Q: A tryptophan stands out on one of the target's helices. What protein is this, and what binds there?

A: The target is a bacterial Pleckstrin homology domain-containing protein from Thermoactinomyces, possibly just one domain of it. The candidate binder is a nanobody. All structures and binding effects here come from computation rather than measurement.

Q: These are the sequences, each numbered sequentially, with no antibody numbering scheme.

Target: MMNEGEDAGKMEKNRVENSAKHWEQIQKWLYEGEETIYTYGLLLDMVVLTTRRIVLIDRTLFGREKGILSIPYSRIDSIGLYVKGFWNRAHVLEIRTKGKTYELEFKRGTDCQGVYRWLSCLICE

Starting nanobody: EVQLVESGGGLVQTGDSLRLSCAASGSISSPYIMAWFRQAPGKQRELVARVSSKGNAKYADFAKVRFTISRDTAKQTVYLQMSSLRPEDTAVYYCAVIQRGSIYWGQGTQVTVSS

Computed backbone of the complex, before any changes:
Amino acid sequence: MMNEGEDAGKMEKNRVENSAKHWEQIQKWLYEGEETIYTYGLLLDMVVLTTRRIVLIDRTLFGREKGILSIPYSRIDSIGLYVKGFWNRAHVLEIRTKGKTYELEFKRGTDCQGVYRWLSCLICE
Amino acid sequence: EVQLVESGGGLVQTGDSLRLSCAASGSISSPYIMAWFRQAPGKQRELVARVSSKGNAKYADFAKVRFTISRDTAKQTVYLQMSSLRPEDTAVYYCAVIQRGSIYWGQGTQVTVSS
């Protein structure tokens, strides 16, 4: 538990989980019948859990260009959650697929354990 | 076109319960999501809870234990039952309907929780 999290308590100003802005942004990319479950802030954009897939909107995926990537839950081989960087400052979600492993660095204050738990549930179904 | 009218907000004390209601009208057809968002002073508007047209409910982590979303499908109305309210729940609560690539918003109802 990082000491920097002490102002991330009940009165957090910069929490980016489930923001209305992110919920509005993702709707146009979903197909009929697909529902948003949660949105989570990445360092440079967001990750969205839907009823069918994890959707990644992250400028690092395409260099500095903003890009969108979908990974159906059935195509995920494993997921991992770990800390990296000096003094374990960054929480990273690893998503391993057949051809590529993705590392997603979350904004500080994001409930990374929540993302991991939800994704675990969705890929095991 | 969707119109949303929230009601049930007010001033309450820590530990109280409060039930918000939202009546939706206009062109609403499956699939859709009805949701509650909230915006505290100085913060971004954020999801509290949502329920799909099939009845599946999901909650933000802070709301999982204390809040319950429900709906009356016959009247196109969604409710938010809030229990064990805390000062940090003080916010304007907004009803939303999400369908066909768009989010429609209500005007909001103020909830203020005093200590």
């Amino acid at each position: 538990m990082m000491n920097e999290g002490e102002d991330a308590g009940k009165m957090e100003k910069n929490r980016v989980e489930n923001s209305a802005k992110h919920w509005e942004q993702i709707q146009k990319w979903l197909y009929e019948g697909e529902e948003t479950i949660y949105t989570y802030g990445l360092l440079l954009d967001m990750v969205v859990l839907t009823t069918r897939r994890i959707v990644l909107i992250d400028r690092t995926l395409f260099g500095r260009e903003k890009g969108i990537l979908s990974i159906p839950y059935s195509r995920i081989d494993s997921i991992g959650l770990y800390v990296k960087g000096f003094w374990n400052r960054a929480h990273v979600l690893e998503i391993r697929t057949k051809g590529k492993t993705y590392e997603l660095e979350f904004k500080r204050g994001t409930d990374c354990q929540g993302v991991y738990r939800w994704l675990s549930c969705l890929i095991c179904e | 076109e969707v119109q949303l009218v929230e009601s049930g907000g007010g001033l309450v004390q820590t530990g109280d319960s409060l039930r918000l209601s939202c009546a939706a009208s206009g062109s609403i057809s499956s699939p859709y999501i009805m949701a509650w968002f909230r915006q505290a002073p100085g913060k971004q508007r954020e999801l509290v809870a949502r329920v799909s047209s099939k009845g599946n409910a999901k909650y933000a982590d802070f709301a999982k234990v204390r809040f319950t979303i429900s709906r009356d499908t016959a009247k196109q109305t969604v409710y938010l039952q809030m229990s064990s309210l805390r000062p940090e729940d003080t916010a304007v609560y907004y009803c939303a309907v999400i369908q066909r690539g768009s989010i429609y918003w209500g005007q909001g109802t103020q909830v203020t929780v005093s200590s």

How do they meet?

A: The nanobody's framework and CDR3 lie against the target helix bearing Ala20, Trp23, Glu24 and Gln27. CDR1 and CDR2 face the target's stretch from Gly33 to Ile37. Each mutant is compared with the working design, meaning the best so far.

Q: Is the nanobody predicted to bind better with Pro31His in CDR1?

A: Yes, better, and His31 joins the working design. Proline rests against the target's Gly33, whereas histidine only grazes it, so the contacts don't explain the gain.

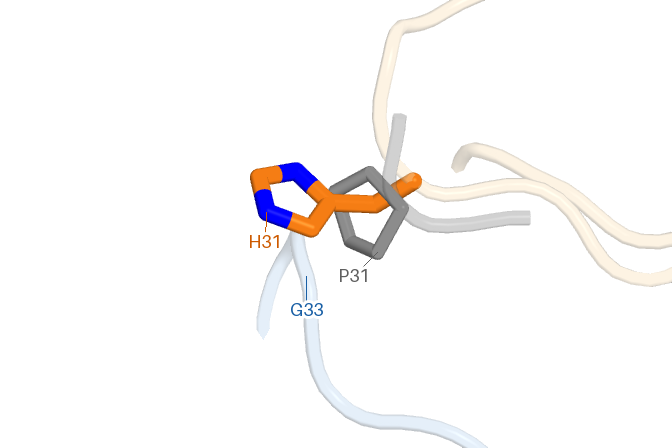
Pro31His near the target's Gly33, with the old side chain gray, the new one orange and target residues blue. Dashes in these pictures mark polar contacts in a single prediction; the description keeps to bonds found in a majority of the models.

Q: What happens to predicted binding with Ile103Leu in CDR3?

A: It probably stays level, so Ile103 remains. Isoleucine lies against the target's Trp23, Glu24 and Gln27, and leucine keeps the first two. A similarly sized hydrophobic side chain seems to cover the tryptophan equally well.

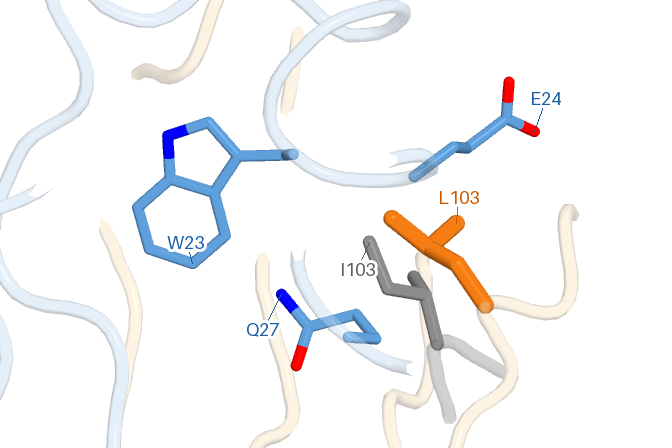
Ile103Leu beside the target's Trp23, Glu24 and Gln27.

Q: How does Ile103Tyr look for binding?

A: Very poor; predicted binding deteriorates sharply. No reliable complex emerges, so there are no new contacts to inspect. A broad, rigid ring may not fit where isoleucine meets the target helix.

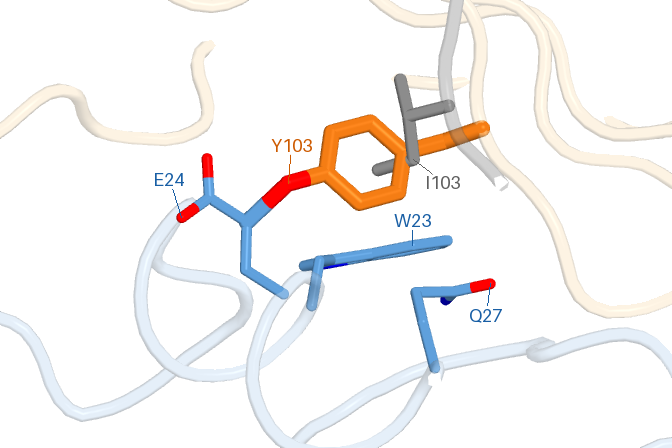
Ile103Tyr with the target's Trp23, Glu24 and Gln27.

Q: Is Ile103Arg an improvement over the working design?

A: No, it's a large step backward in predicted binding, with no dependable binding mode. Although the target's Glu24 offers an opposite charge nearby, placing arginine in the hydrophobic contact with Trp23 presumably costs more than it returns.

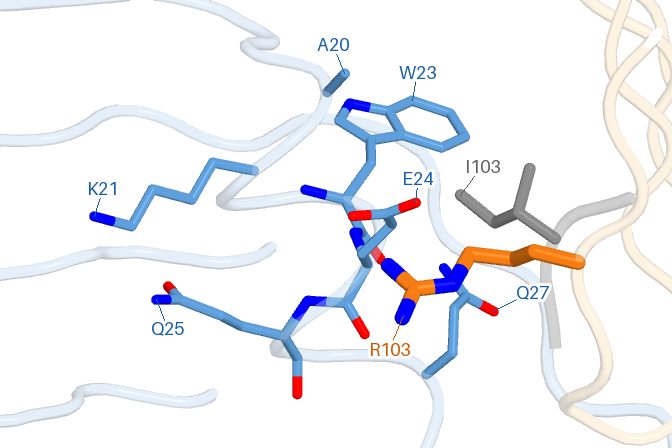
Ile103Arg overlaid on the earlier pose, near the target's Ala20, Trp23, Glu24 and Gln27.

Q: Estimate whether Gly101Gln, also in CDR3, improves, impairs or maintains binding.

A: It likely improves predicted binding, and is carried forward. Glycine hardly reaches the target's Gln27 and Lys28. Glutamine settles against both and hydrogen-bonds to the backbone of Lys28 and Leu30. Helix ends often expose backbone groups lacking partners, which a long, neutral amide is well suited to satisfy.

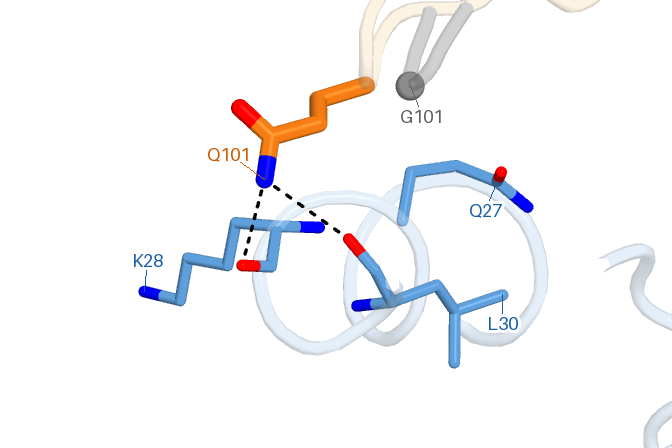
Gly101Gln beside the target's Gln27, Lys28 and Leu30.

Q: Does the model bind better with His31Ser and Gln101Val together?

A: No, far worse, and its placement becomes uncertain. His31 only brushes the target's Glu32, while Gln101 makes backbone hydrogen bonds that valine's side chain cannot. That makes valine the likelier cause, but the pair doesn't separate the two effects.

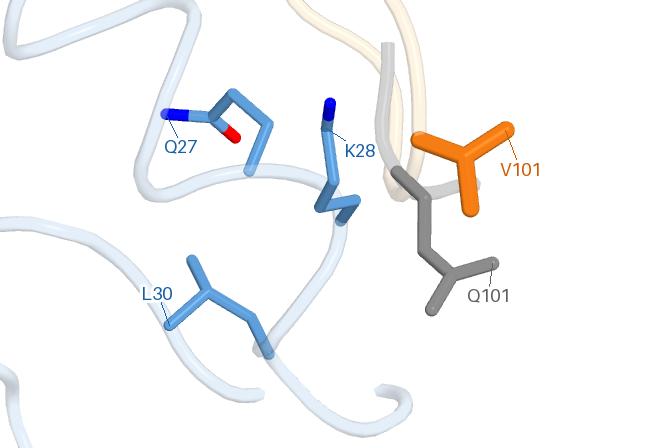
Gln101Val with the target's Gln27, Lys28 and Leu30.

Q: What is expected when CDR2 carries Tyr59Ser?

A: Binding probably stays level, and Tyr59 is retained. In the working design, tyrosine just skims the target's Trp118, and serine makes no lasting contact. The ring apparently contributes little.

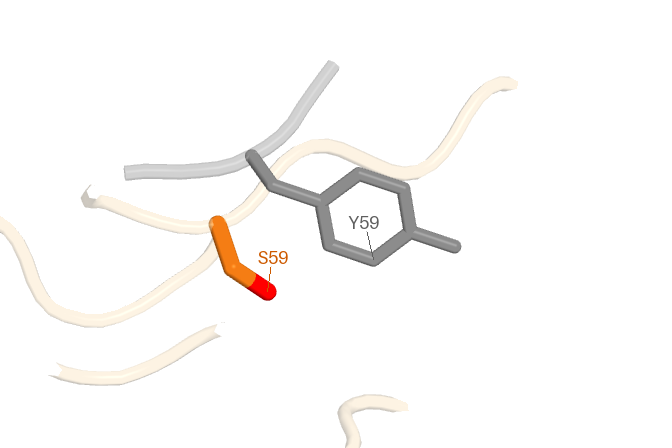
Tyr59Ser, with no target residue close enough to be drawn.

Q: How does Ile103Met look?

A: Promising: predicted binding improves, and Met103 enters the working design. Methionine keeps the target's Trp23 and Glu24 but lets go of Gln27. The binder's Gln101 also stops resting on Gln27 and Lys28, though its hydrogen bonds survive. Added contacts therefore don't explain the gain; a flexible, unbranched hydrophobic chain may simply fit the tryptophan better.

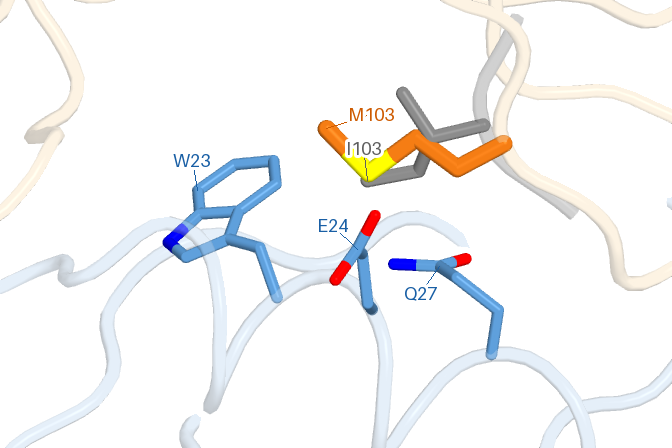
Ile103Met against the target's Trp23, Glu24 and Gln27.

Q: Is Arg50Val in CDR2 an improvement?

A: No, it's a major step backward in predicted binding, and no convincing complex forms. Arginine makes a salt bridge with the target's Glu35 and a hydrogen bond to the backbone of Thr36. Short, nonpolar valine can supply neither.

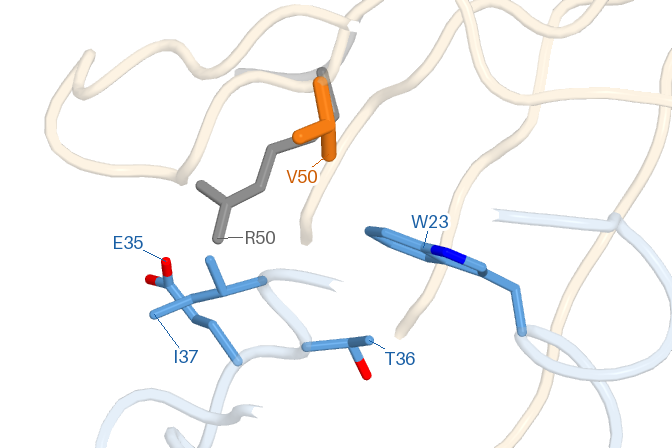
Arg50Val overlaid on the earlier pose, by the target's Trp23, Glu35, Thr36 and Ile37.

Q: Estimate the effect of Ile33Gly in CDR1 combined with Arg50Lys.

A: It likely impairs predicted binding severely. Lysine preserves arginine's links to the target's Glu35 and Thr36 and adds contact with Trp23, but glycine gives up isoleucine's contact with Glu35. Elsewhere, the binder's Lys58 leaves Ile37, Ile98 leaves Gln27, and Gln101 loses its bond to Leu30. New contacts from the binder's Arg100 to Glu32 and Met103 to Gln27 apparently don't compensate. This mutant alone cannot assign the loss to either change.

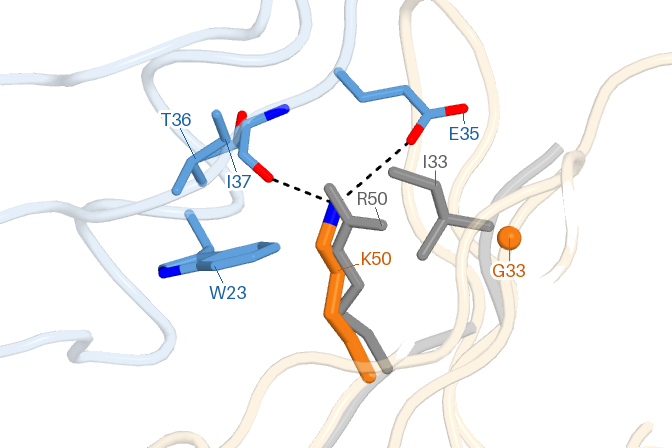
Arg50Lys and Ile33Gly near the target's Trp23, Glu35, Thr36 and Ile37.

Q: Is binding predicted to be better with Gln101Asp?

A: No, much worse, with no trustworthy arrangement of the two proteins. Glutamine can donate hydrogen bonds to the target's backbone at Lys28 and Leu30. Aspartate is shorter and normally only accepts them, and its negative charge may be unwelcome near the end of a helix where carbonyl oxygens point outward.

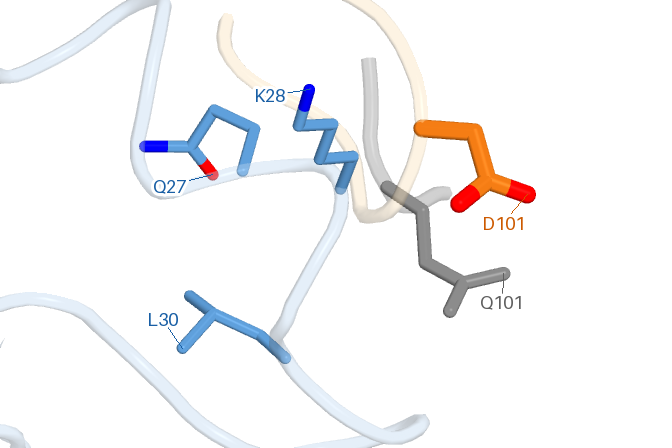
Gln101Asp with the target's Gln27, Lys28 and Leu30.

Q: What happens in the prediction with Arg50Lys alone?

A: Binding probably stays level, so Arg50 remains. Lysine again holds the target's Glu35 and Thr36 and touches Trp23, while the binder's Met103 gains Gln27 and Lys58 loses Ile37. Since lysine is tolerated, the earlier pair's loss points to Ile33Gly, perhaps through lost packing on Glu35 or a looser CDR1.

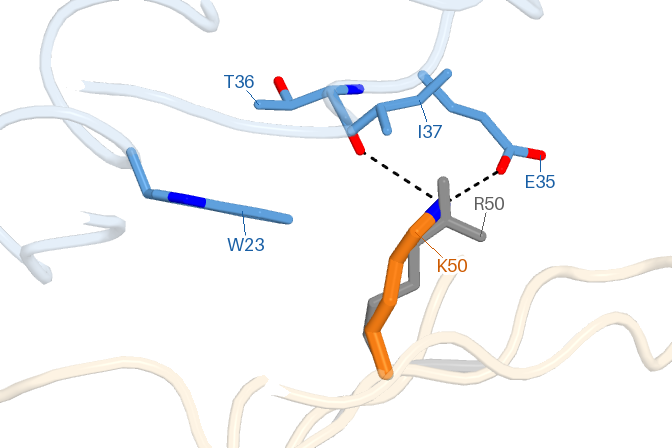
Arg50Lys beside the target's Trp23, Glu35, Thr36 and Ile37.

Q: How does Met103Lys look for binding?

A: Very poor; predicted binding drops steeply, and the nanobody finds no reliable position. Lysine resembles methionine in shape but brings a charge to the contact with the target's Trp23 and Glu24. Together with the arginine result, this suggests that hydrophobic character matters more here than pairing with the glutamate.

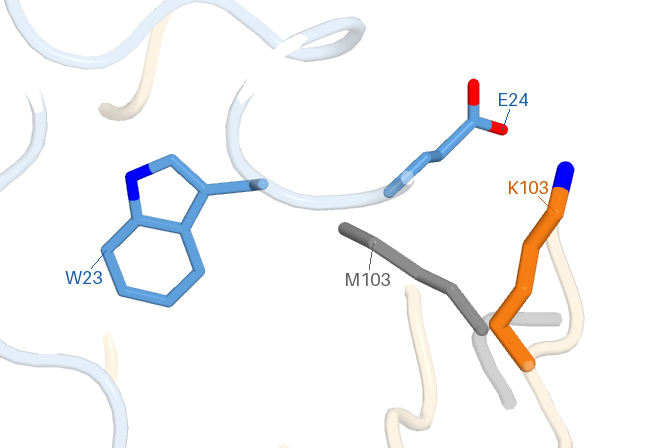
Met103Lys overlaid on the earlier pose, by the target's Trp23 and Glu24.

Q: Is Gln101Leu an improvement over the working design?

A: No, it's a step backward in predicted binding. Leucine lightly touches the target's Gln27, Lys28, Leu30, Tyr31 and Glu32 but makes neither of glutamine's backbone hydrogen bonds. The binder's Lys58 also loses Ile37. Loose nonpolar contact seems a weak substitute for those bonds.

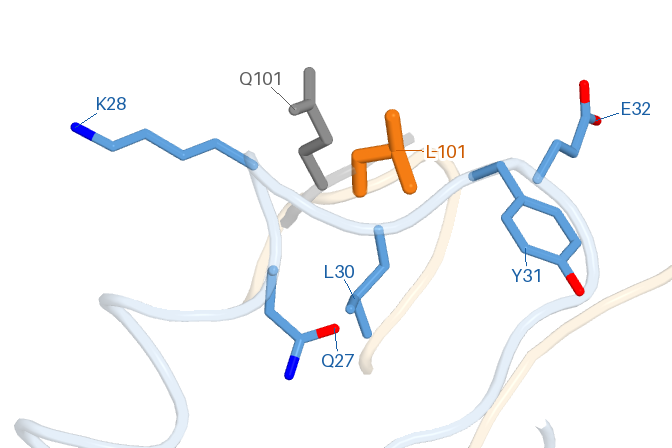
Gln101Leu near the target's Gln27, Lys28, Leu30, Tyr31 and Glu32.

Q: Estimate what Ser29Arg in CDR1 and Arg50Tyr do together.

A: They likely impair predicted binding greatly, leaving no credible complex. The changes remove both Ser29, which hydrogen-bonds to the target's Glu32, and Arg50, which holds Glu35 and Thr36. Tyrosine cannot form the salt bridge, but either change could be responsible.

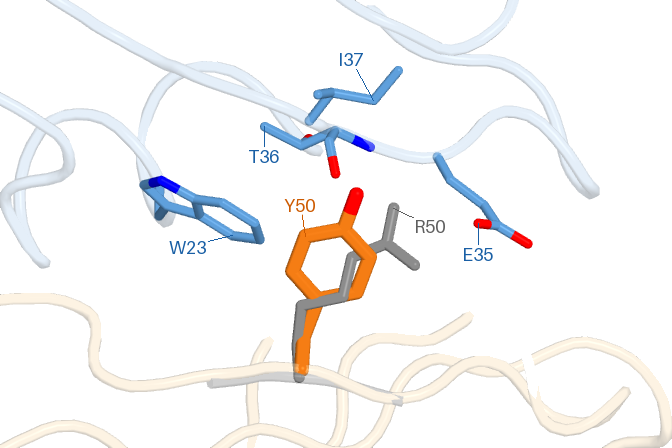
Arg50Tyr overlaid on the earlier pose, by the target's Trp23, Glu35, Thr36 and Ile37.

Q: Is the nanobody expected to bind better with Arg50Ser?

A: No, far worse, and its position is again uncertain. Serine is polar, but it is uncharged and probably too short to reach the target's Glu35 or the Thr36 backbone as arginine does. Polarity without reach appears insufficient.

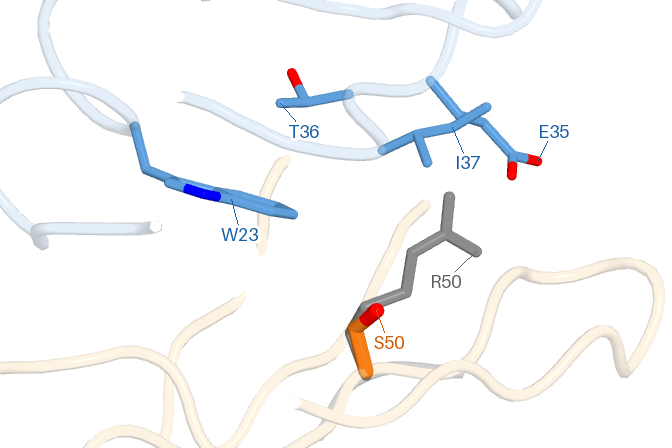
Arg50Ser overlaid on the earlier pose, by the target's Trp23, Glu35, Thr36 and Ile37.

Q: What happens to predicted binding with Ser52Ala in CDR2?

A: It probably deteriorates. Both side chains only graze the target's Glu35, so the direct contacts explain little. Elsewhere, the binder's Lys58 loses Ile37, while Lys64 moves away from the target's like-charged Arg117. Serine's hydroxyl may offer the glutamate an occasional hydrogen bond that alanine cannot.

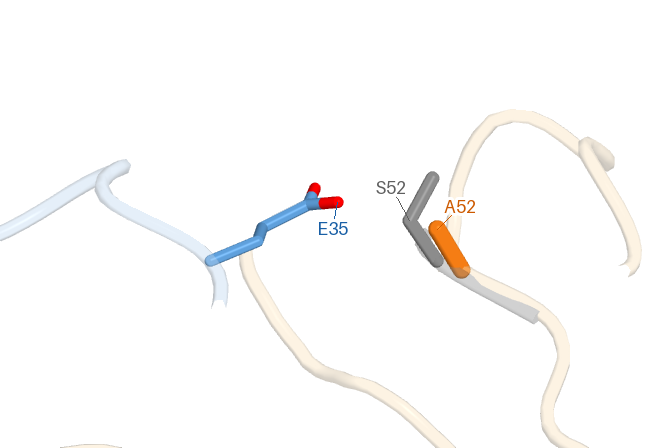
Ser52Ala beside the target's Glu35.

Q: How do Arg50Gln and Lys58Arg look together in CDR2?

A: Promising: predicted binding improves, and both join the working design. Gln50 gives up arginine's salt bridge but keeps the hydrogen bond to the target's Thr36 backbone and lies against Trp23. Lys58 rests on the target's Ile37 and Trp118; its replacement, Arg58, keeps Ile37 and takes over the salt bridge to Glu35. Two residues thus seem to share the work of Arg50. Neither change appears alone, so the credit belongs to the pair.

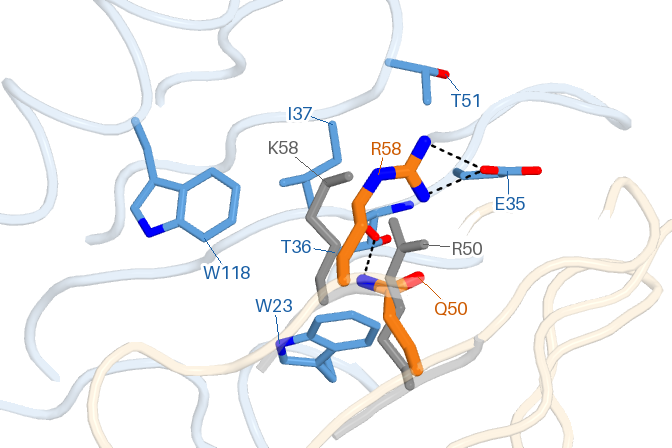
Arg50Gln and Lys58Arg among the target's Trp23, Glu35, Thr36, Ile37 and Trp118.

Q: Is Ile33Asn in CDR1 with Ser102Thr in CDR3 an improvement?

A: No, it's on par in predicted binding, and neither is kept. Asparagine lies against the target's Glu35 as isoleucine does, and threonine, like serine, only brushes Gln27. The binder's Arg58 gains Trp118, while His31 loses Glu32. Set beside the glycine mutant, this suggests that position 33 needs a side chain, though not necessarily a hydrophobic one.

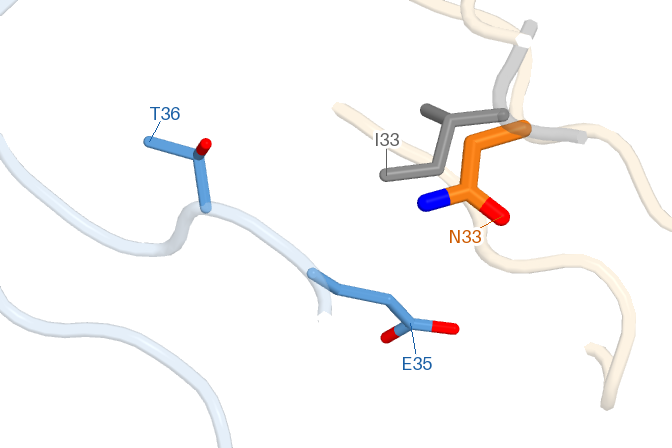
Ile33Asn near the target's Glu35 and Thr36.

Q: Which design comes out best overall?

A: The one carrying Pro31His, Arg50Gln, Lys58Arg, Gln101 in place of glycine and Met103 in place of isoleucine. It is predicted to bind far better than the start, with a confidently modelled interface.

Its sequence is: EVQLVESGGGLVQTGDSLRLSCAASGSISSHYIMAWFRQAPGKQRELVAQVSSKGNARYADFAKVRFTISRDTAKQTVYLQMSSLRPEDTAVYYCAVIQRQSMYWGQGTQVTVSS

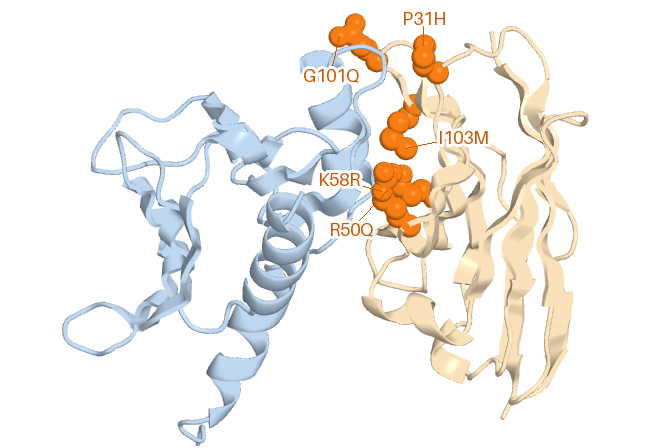
The final complex, with the target pale blue, the nanobody pale orange and the changed side chains as orange spheres.

Q: What does this target want from a binder?

A: The predictions favor hydrophobic cover for the target's Trp23, surrounded by well-placed polar bonds. The binder's Phe37, Leu47, Ile98 and Met103 supply that cover. Its Arg45 and Leu47 pair backbone to backbone with the target's Ala20 and Asn18, and Trp105 hydrogen-bonds to Glu24, although of these binder positions only 103 is varied. There, methionine does best, with isoleucine and leucine acceptable.

Binder position 101 favors glutamine, which reaches the target's backbone at Lys28 and Leu30. Position 50 favors a long hydrogen-bond donor for the Thr36 backbone. The target's Glu35 appears to want a positive partner, from either position 50 or 58, along with a side chain at 33 and serine at 52, which hydrogen-bonds to it in the final model. Histidine is preferred to proline at 31, for unclear reasons.

The predictions argue against tyrosine or a positive charge at 103, aspartate or leucine at 101, short side chains at 50, alanine at 52 and, probably, glycine at 33.